Student: The target is a bacterial DUF2634 domain-containing protein: MTSINTFDLQLTPGELGQQQDLNRVDGRKNLAQAIVNRFYTRRGELTKLGHPSYGSRLYLLMGEPNNIRTRKLAELYIRECLEQESRIAEIKEIRFEPPSRDLDKRNVLLTTIILQPVGESTALNIQLAINL

The starting antibody Fv, numbered sequentially along each chain, is: VH: DVQLQESGPSLVKPSQTLSLTCSVTGDTRSNRGWSWIRKFPGNRLEYMGYVLSSGLTGYNPSLKSRISITRDTSKNQYYLDLNSVTTEDTATYYCANRNLDYWGQGTLVTVSA VL: DIVLTQSPATLSVTPGNSVSLSCRASQSVDRYLHWYQQKSHESPRLLIKAASTRVSGIPSRFSGSGSGTDFTLSINSVETEDFGMYFCQQGLSDPFTFGGGTKLEIK

Co-folded model of the target and the binder:
């Protein structure tokens, strides 16, 4: 059972527009979807399909407290996962929001990933919620 | 800037293992991994595989049973082993970063008896 | 594997004239098609990344266009240092693949 049950995926504001921009937006949506698919898939889950390394280790954080150690592990697992995606030129930032004041959401690790796609000047912003 | 340099033997006998080293210097903080590519006589390029910062590897299926790419992060060195070589493995071997922005100078390896 | 077909195999040109080199992919590579120049006894040099983005330090006479399956590298007013091999490479899916190359030579 993965600890990642919901993803909030956002493209950089203002990306939609003209016909040429729509084609670029489609490519960015495809990359964003590919990244989400990697996070949602447990590493090893696709071994029978010949893809033993596809996916992430984020599921190992289920049941861990939302503290500095867990956030450092989350960053490691996110970087491991994204390293496999050849369309990413650079991971510019991975940050975690402070734990929520809402007690029901204290164990939700709200994450923002800012990355640079190959050949683009506009960063791709990915937001996800990791249920611990 | 990143600089890469291949090293290893220039002559290997058939059936042996070809072993090469890629030494990397410079600012590597934005690089996520390293690749090996070879160029055959006749100007044909073949992507061989990669090793990521995490140690995860990916190999060209045409080479998967014979190829191994490993690393020593403390030395910033990355290694190619190609087993059971034949004369068809004669090529210039290059290392590069994962997305092939930076390439080494290349080293010619001849496989002959 | 994604096959990249470059044409022509050889292109003879008088310096000062302009040329276009073709690269066609067996399936869509989106915009993740890159162009390299390789002169004799040198390593490949990245010219254009992601179909149309010129790498810093590459002369403006080089430009790239295309997306999906059909890509073009254009060289306006070819100079003597431009002669050599040109390769396209797809960076969408592993294993990365290269085209067979176009040799640009003096006419």
């Amino acid at each position: 059972m993965t600890s990642i049950n919901t993803f909030d995926l956002q493209l950089t504001p203002g990306e939609l527009g003209q016909q040429q921009d729509l084609n670029r937006v489609d490519g960015r949506k495809n990359l964003a979807q590919a990244i989400v698919n990697r996070f949602y898939t447990r590493r090893g889950e696709l071994t029978k399909l010949g893809h033993p390394s596809y996916g992430s280790r984020l599921y190992l954080l289920m049941g861990e407290p939302n503290n500095i150690r867990t956030r450092k592990l989350a960053e490691l697992y996110i970087r491991e996962c994204l390293e496999q995606e050849s369309r990413i030129a650079e991971i510019k930032e991975i940050r975690f929001e402070p734990p929520s004041r809402d007690l029901d959401k204290r164990n939700v690790l709200l994450t923002t990933i800012i990355l640079q796609p190959v050949g683009e000047s506009t960063a791709l912003n990915i937001q996800l919620a990791i249920n611990l | 800037d990143v600089q890469l340099q291949e090293s290893g033997p220039s002559l290997v006998k058939p059936s042996q293992t070809l072993s090469l080293t890629c030494s990397v210097t410079g600012d590597t903080r934005s690089n996520r991994g390293w690749s090996w590519i070879r160029k055959f006589p006749g100007n044909r390029l073949e992507y061989m595989g990669y090793v990521l910062s995490s140690g995860l590897t990916g190999y060209n299926p045409s080479l998967k049973s014979r190829i191994s790419i490993t690393r020593d992060t403390s030395k910033n060195q990355y290694y190619l082993d190609l087993n059971s070589v034949t004369t068809e493995d004669t090529a210039t071997y290059y290392c590069a970063n994962r997305n092939l922005d930076y390439w080494g100078q290349g080293t010619l390896v001849t496989v002959s008896a | 594997d994604i096959v990249l077909t470059q044409s022509p195999a050889t292109l003879s040109v008088t310096p000062g004239n302009s040329v276009s080199l073709s690269c066609r992919a067996s399936q869509s590579v989106d915009r993740y098609l890159h162009w390299y120049q390789q002169k004799s006894h040198e390593s490949p040099r990245l010219l254009i990344k992601a179909a149309s983005t010129r790498v810093s330090g590459i002369p403006s006479r080089f430009s790239g266009s295309g997306s999906g399956t059909d890509f073009t590298l254009s060289i306006n007013s070819v100079e003597t240092e431009d002669f050599g091999m040109y390769f396209c490479q797809q960076g969408l899916s592993d294993p990365f693949t290269f085209g067979g190359g176009t040799k640009l030579e003096i006419k």

Where does it sit?

Tutor: Mainly on the target's stretch from Glu80 to Ile91, where a helix runs through a loop into a strand. VH faces target Glu83, Gln84 and Ile88, while VL faces Ser86, Arg87 and the loop from Val118 to Glu120. Every structure and outcome here is computed, and none is measured.

Student: Does a candidate with VH L52Y and S53F plus VL G91A and L92F gain or lose affinity?

Tutor: It is predicted to lose a great deal. In the incumbent, our best design so far, VH Leu52 rests against target Glu83 and Gln84, and VH Ser53 grazes Glu83. VL Gly91 makes a backbone hydrogen bond to target Ser86, and VL Leu92 lies against Arg87. Every swap adds bulk, so crowding is plausible, but there is no reliable pose to check.

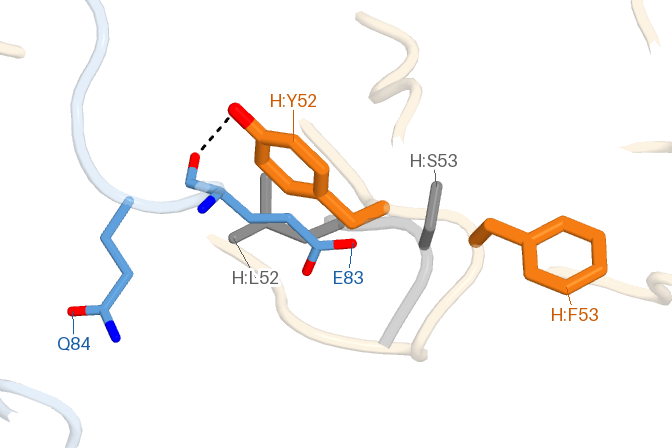
VH L52Y and S53F beside target Glu83 and Gln84, with old side chains gray, new ones orange and target residues blue. Each close-up shows one of several predicted models, with close polar atoms joined by dashes; the text follows the consensus of the predictions, so the two can differ.

Student: Do VH S53T, VL G91S and VL F96Y strengthen the hold?

Tutor: No, predicted binding gets much weaker, and the placement becomes uncertain. VL Gly91 and Phe96 both meet target Ser86, so added hydroxyls might crowd that spot, though no swap can be singled out.

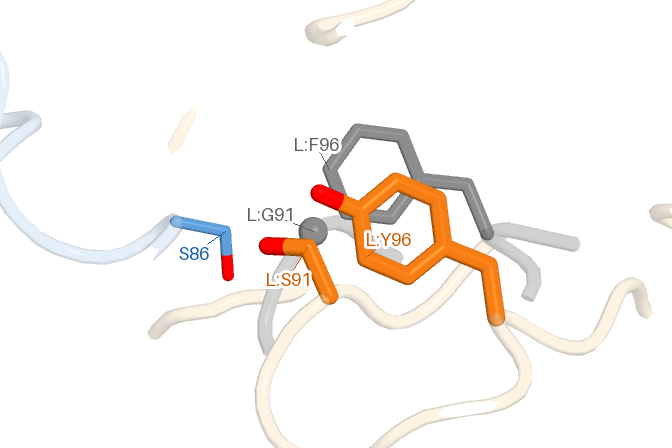
VL G91S and F96Y near target Ser86.

Student: With VH S54Q, L56E and N99D, is the binder stronger or weaker than the incumbent?

Tutor: Far weaker in the prediction, with no dependable pose. VH Ser54 normally hydrogen-bonds to target Glu83, VH Leu56 touches target Ser53 and Gln84, and VH Asn99 skims the Ser86 loop. Adding negative charge near the target's glutamates may be costly.

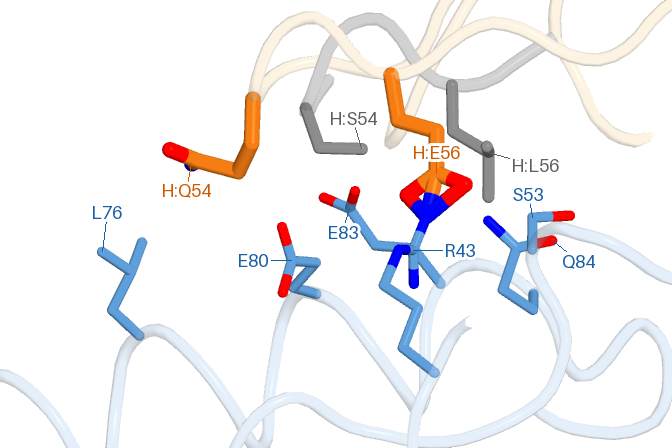
VH L56E and S54Q with target Arg43, Ser53, Glu80, Glu83 and Gln84.

Student: Suppose only VL G91P is present. Is this a poorer binder?

Tutor: Yes, it is predicted to be much poorer, with no settled placement. Proline restricts the backbone where glycine bonds to target Ser86. Since the alanine and serine candidates also fare badly, I infer that this position needs glycine's smallness or flexibility.

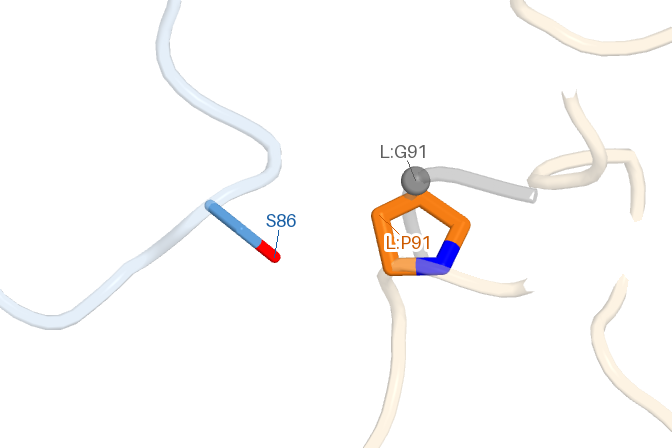
VL G91P beside target Ser86.

Student: Does VH L56V gain or lose affinity?

Tutor: Neither; predicted affinity is about unchanged, so the incumbent stays. The shorter valine still touches target Ser53 but gives up Gln84, a contact that apparently matters little here.

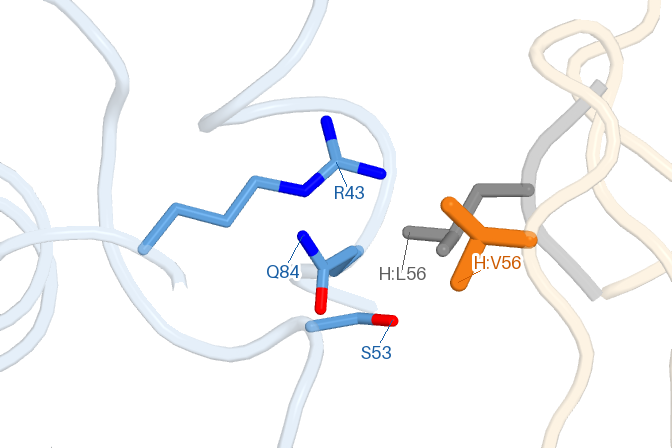
VH L56V with target Arg43, Ser53 and Gln84.

Student: Do VH S30G and S54E with VL D30N and F96G tighten the grip?

Tutor: No, modelled binding drops sharply, and no pose is trustworthy. VH Ser30 has no steady contact to lose, and VL Asp30 only brushes target Gly27. Likelier causes are a glutamate facing target Glu83 and the loss of the ring against Ser86, but neither is isolated.

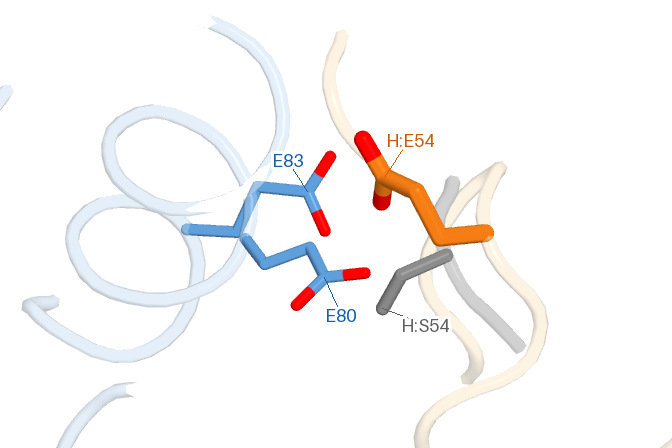
VH S54E, laid onto the earlier design's pose, near target Glu80 and Glu83.

Student: Is VH L52Y alone a stronger binder or a weaker one?

Tutor: A much weaker one by prediction, and it cannot be placed reliably. The space leucine occupies against target Glu83 and Gln84 is probably too tight for a tyrosine ring. This swap could by itself explain the first candidate's result.

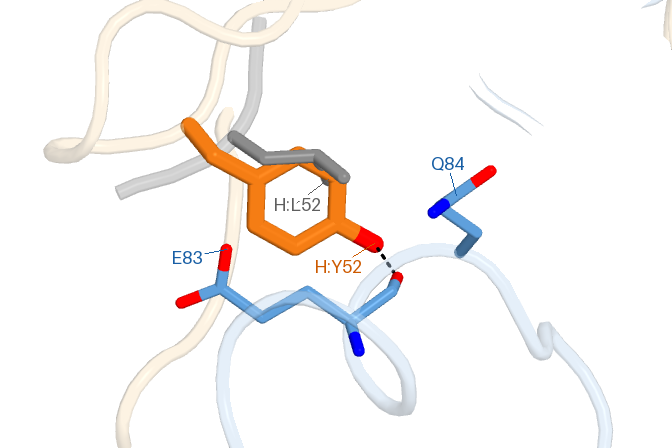
VH L52Y against target Glu83 and Gln84.

Student: Would VH R32L make a poorer binder?

Tutor: No, a better one is predicted, and it becomes the incumbent. The arginine in CDR-H1 hydrogen-bonds to the backbone of target Leu82, Glu83, Glu85 and Ile88. Leucine gives that up and nestles against Ile88 and Ile91, while VH Ser30 gains contact with target Glu90. Burying a charge costs favorable contact with water, so a hydrophobic fit may be worth more than those bonds.

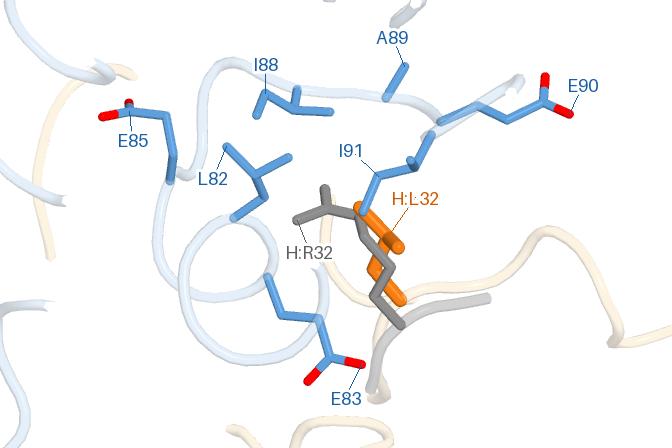
VH R32L with target Leu82, Glu83, Glu85, Ile88, Glu90 and Ile91.

Student: Do VH S54K and N99A with VL Y32W and G91L gain or lose affinity?

Tutor: They lose heavily in the prediction, leaving no credible pose. The candidate replaces the serine bonded to target Glu83, trims VH Asn99 beside Ile88, enlarges the ring on Arg87 and fills the glycine position by Ser86. That last swap fits the earlier trouble at VL 91, though any could contribute.

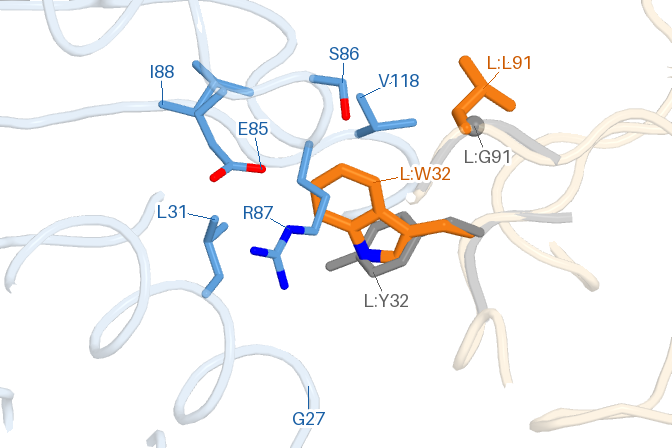
VL Y32W and G91L, laid onto the earlier design's pose, near target Ser86, Arg87 and Val118.

Student: Do VH L52A, VL L92Y and VL F96L strengthen the hold?

Tutor: Yes, predicted binding strengthens, and all are carried forward. VH Ala52 keeps target Glu83 but releases Gln84. VL Tyr92 stays against Arg87, where an aromatic ring can suit the flat, charged guanidinium, although leucine's backbone bond to Ser86 goes. VL Leu96 only grazes Ser86.

Elsewhere, VH Arg98 gains a bond to target Glu83's backbone, VH Ser54 reaches Glu80 and VL Lys49 meets Val118, while VH Leu56 leaves target Ser53. Smaller side chains may let the surfaces settle together, but the credit belongs to the set.

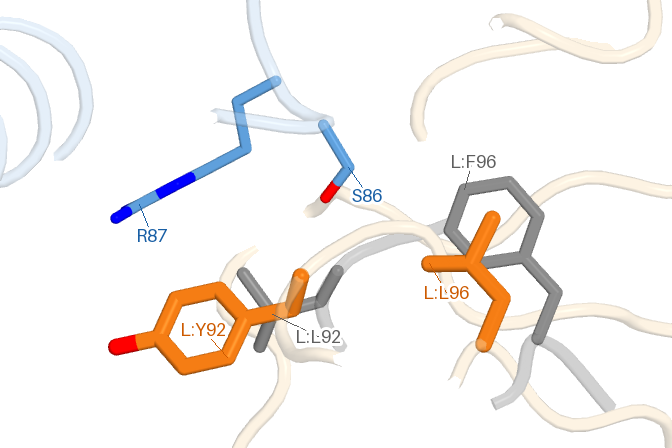
VL L92Y and F96L with target Ser86 and Arg87.

Student: Is VL D94Q stronger or weaker than the incumbent?

Tutor: Stronger in the prediction, so it takes over. The aspartate in CDR-L3 hardly reaches target Gln84, whereas the longer, neutral glutamine hydrogen-bonds to Ser86. Shedding a negative charge near an acidic stretch may help too. VH Arg98 adds bonds to the backbone of target Glu85 and Ile88. VL Gly91 loses its bond to Ser86, so that bond seems dispensable.

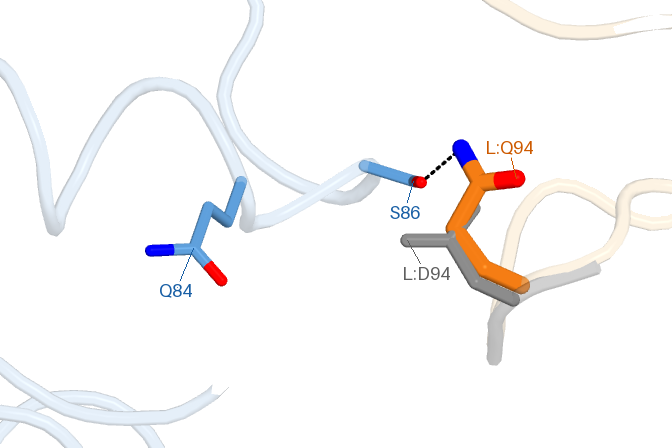
VL D94Q near target Gln84 and Ser86.

Student: Suppose VH L32R and A52L come with VL Y92L and Q94D. Is the binder poorer?

Tutor: Yes, far poorer in the prediction. These restore starting residues, and old contacts return, including VH Arg32's backbone partners and VH Leu52 against target Gln84. But VH 32 leaves target Ile91, VL 94 loses Ser86, VH Ser54 loses a bond to Glu83, and VH Arg98 trades the Glu83 and Glu85 backbone for Gln84's. New hydrogen bonds elsewhere apparently cannot compensate.

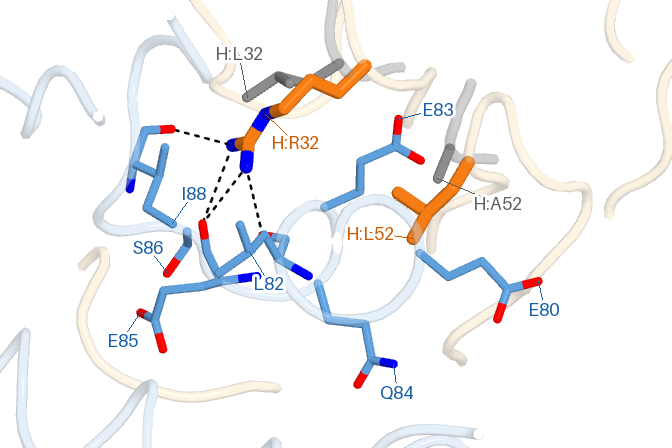
VH L32R and A52L with target Leu82, Glu83, Gln84, Glu85 and Ile88.

Student: Does VH T57S gain or lose affinity?

Tutor: Neither; computed affinity stays about level, and threonine remains. Both residues only skim target Ser53, so the methyl group seems to do little.

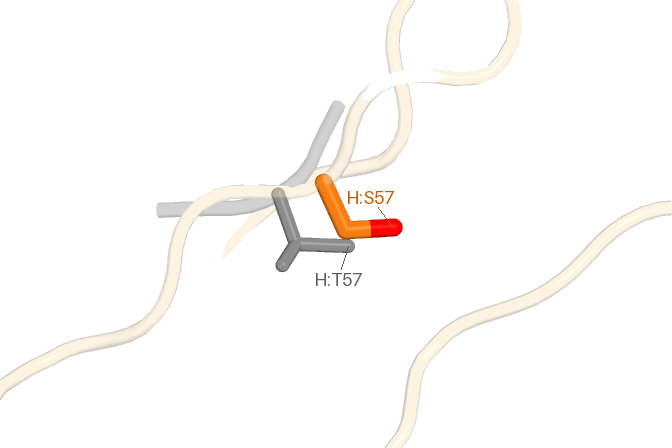
VH T57S, with no target residue close enough to be drawn.

Student: Do VH Y50W and T57Y with VL R31K and Y32R improve the hold?

Tutor: No, predicted binding gets much weaker, with no convincing pose. In the incumbent, VL Arg31 forms a salt bridge with target Glu120, and VL Tyr32 lies against Arg87 and Val118. An arginine facing Arg87 could be repelled. The VH swaps also add bulk near target Glu83, Gln84 and Ser53, so the cause stays open.

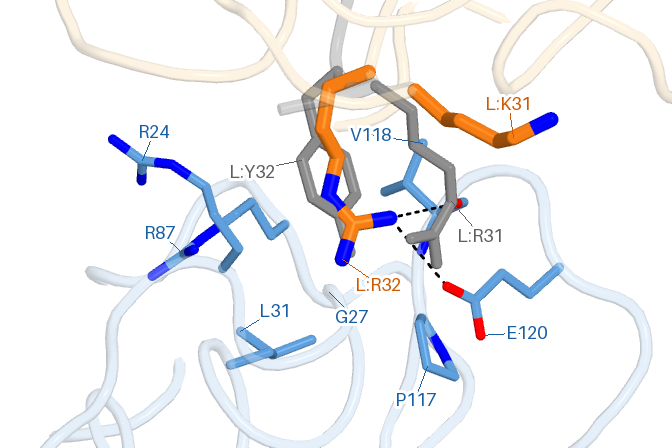
VL Y32R and R31K with target Arg24, Arg87, Val118 and Glu120.

Student: Do VH S53T, S54M and G58N with VL T53V make a stronger binder or a weaker one?

Tutor: A stronger one is predicted, and it becomes the incumbent. VH Thr53 now hydrogen-bonds to target Glu83. VH Met54 gives up serine's side-chain bond there but keeps the backbone one, and stretches along the helix over Leu76, Arg79, Glu80 and Glu83. A flexible, nonpolar chain plausibly suits that leucine and the carbon stems of the charged residues.

VH Asn58 just reaches target Gln84, and VH Tyr50 gains bonds to Gln84 and the Glu83 backbone. VL Val53 still touches target Gly119 without threonine's hydrogen bond, and VL Lys49 leaves Val118. No swap earns the credit alone, and S53T also appears in an earlier, much weaker candidate.

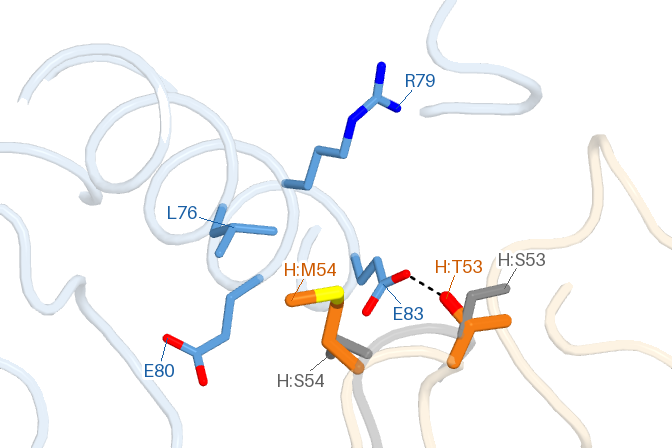
VH S54M and S53T along target Leu76, Arg79, Glu80 and Glu83.

Student: Would VL Y32L, Y92Q and Q94H make a poorer binder?

Tutor: Yes, a much poorer one is predicted, with no secure placement. Both tyrosines against target Arg87 disappear, along with the glutamine bonded to Ser86. Losing that aromatic cover may matter, but the effects cannot be separated.

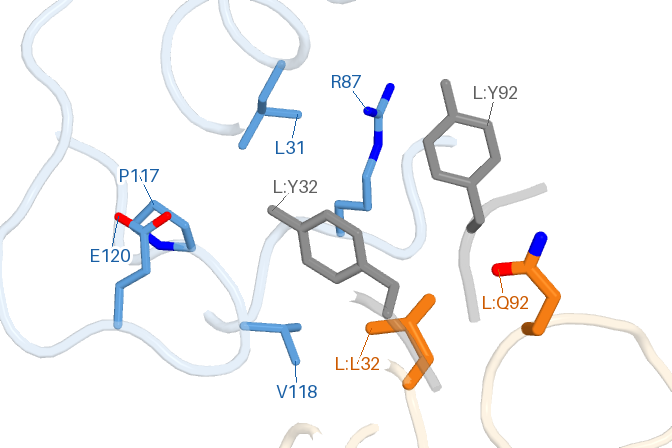
VL Y32L and Y92Q near target Arg87 and Val118.

Student: Does VH L32V gain or lose affinity?

Tutor: It loses predicted affinity, so leucine stays. Valine touches target Glu83 instead of Ile88 and Ile91. VL Gln94 loses its bond to target Ser86, although VL Gly91 regains one and VH Asn58 bonds to Gln84. Hydrophobicity alone seems insufficient without leucine's reach.

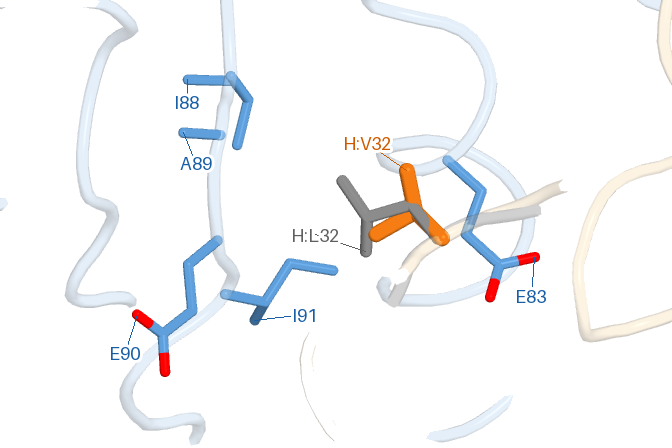
VH L32V with target Glu83, Ile88 and Ile91.

Student: Which design is best overall?

Tutor: The incumbent, with VH R32L, L52A, S53T, S54M and G58N, and VL T53V, L92Y, D94Q and F96L. Its modelled interface is confident, and it is predicted to bind far better than the start.

Its sequence is: VH: DVQLQESGPSLVKPSQTLSLTCSVTGDTRSNLGWSWIRKFPGNRLEYMGYVATMGLTNYNPSLKSRISITRDTSKNQYYLDLNSVTTEDTATYYCANRNLDYWGQGTLVTVSA VL: DIVLTQSPATLSVTPGNSVSLSCRASQSVDRYLHWYQQKSHESPRLLIKAASVRVSGIPSRFSGSGSGTDFTLSINSVETEDFGMYFCQQGYSQPLTFGGGTKLEIK

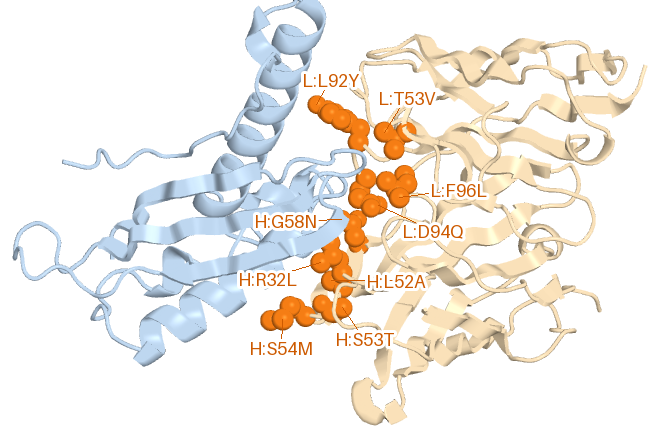
The whole final complex, with the target pale blue, the binder pale orange and side chains that differ from the start as orange spheres.

Student: What does this target want from a binder?

Tutor: The predictions favor a hydrophobic side chain at VH 32 long enough to reach target Ile88 and Ile91, and a neutral hydrogen-bonding one at VL 94 for Ser86. Single swaps support both. Combined swaps favor a small VH 52, threonine at VH 53 for Glu83, methionine at VH 54 along the helix, and tyrosines at VL 32 and 92 against Arg87. VH Tyr50, Arg98 and Asn99 hold the target's backbone around that loop, while VH 56 and 57 tolerate modest trimming.

The predictions argue against tyrosine at VH 52, arginine or valine at VH 32, and replacing VL Gly91, especially with proline. Less certainly, they disfavor acidic side chains facing target Glu80 and Glu83, and positive charge facing Arg87.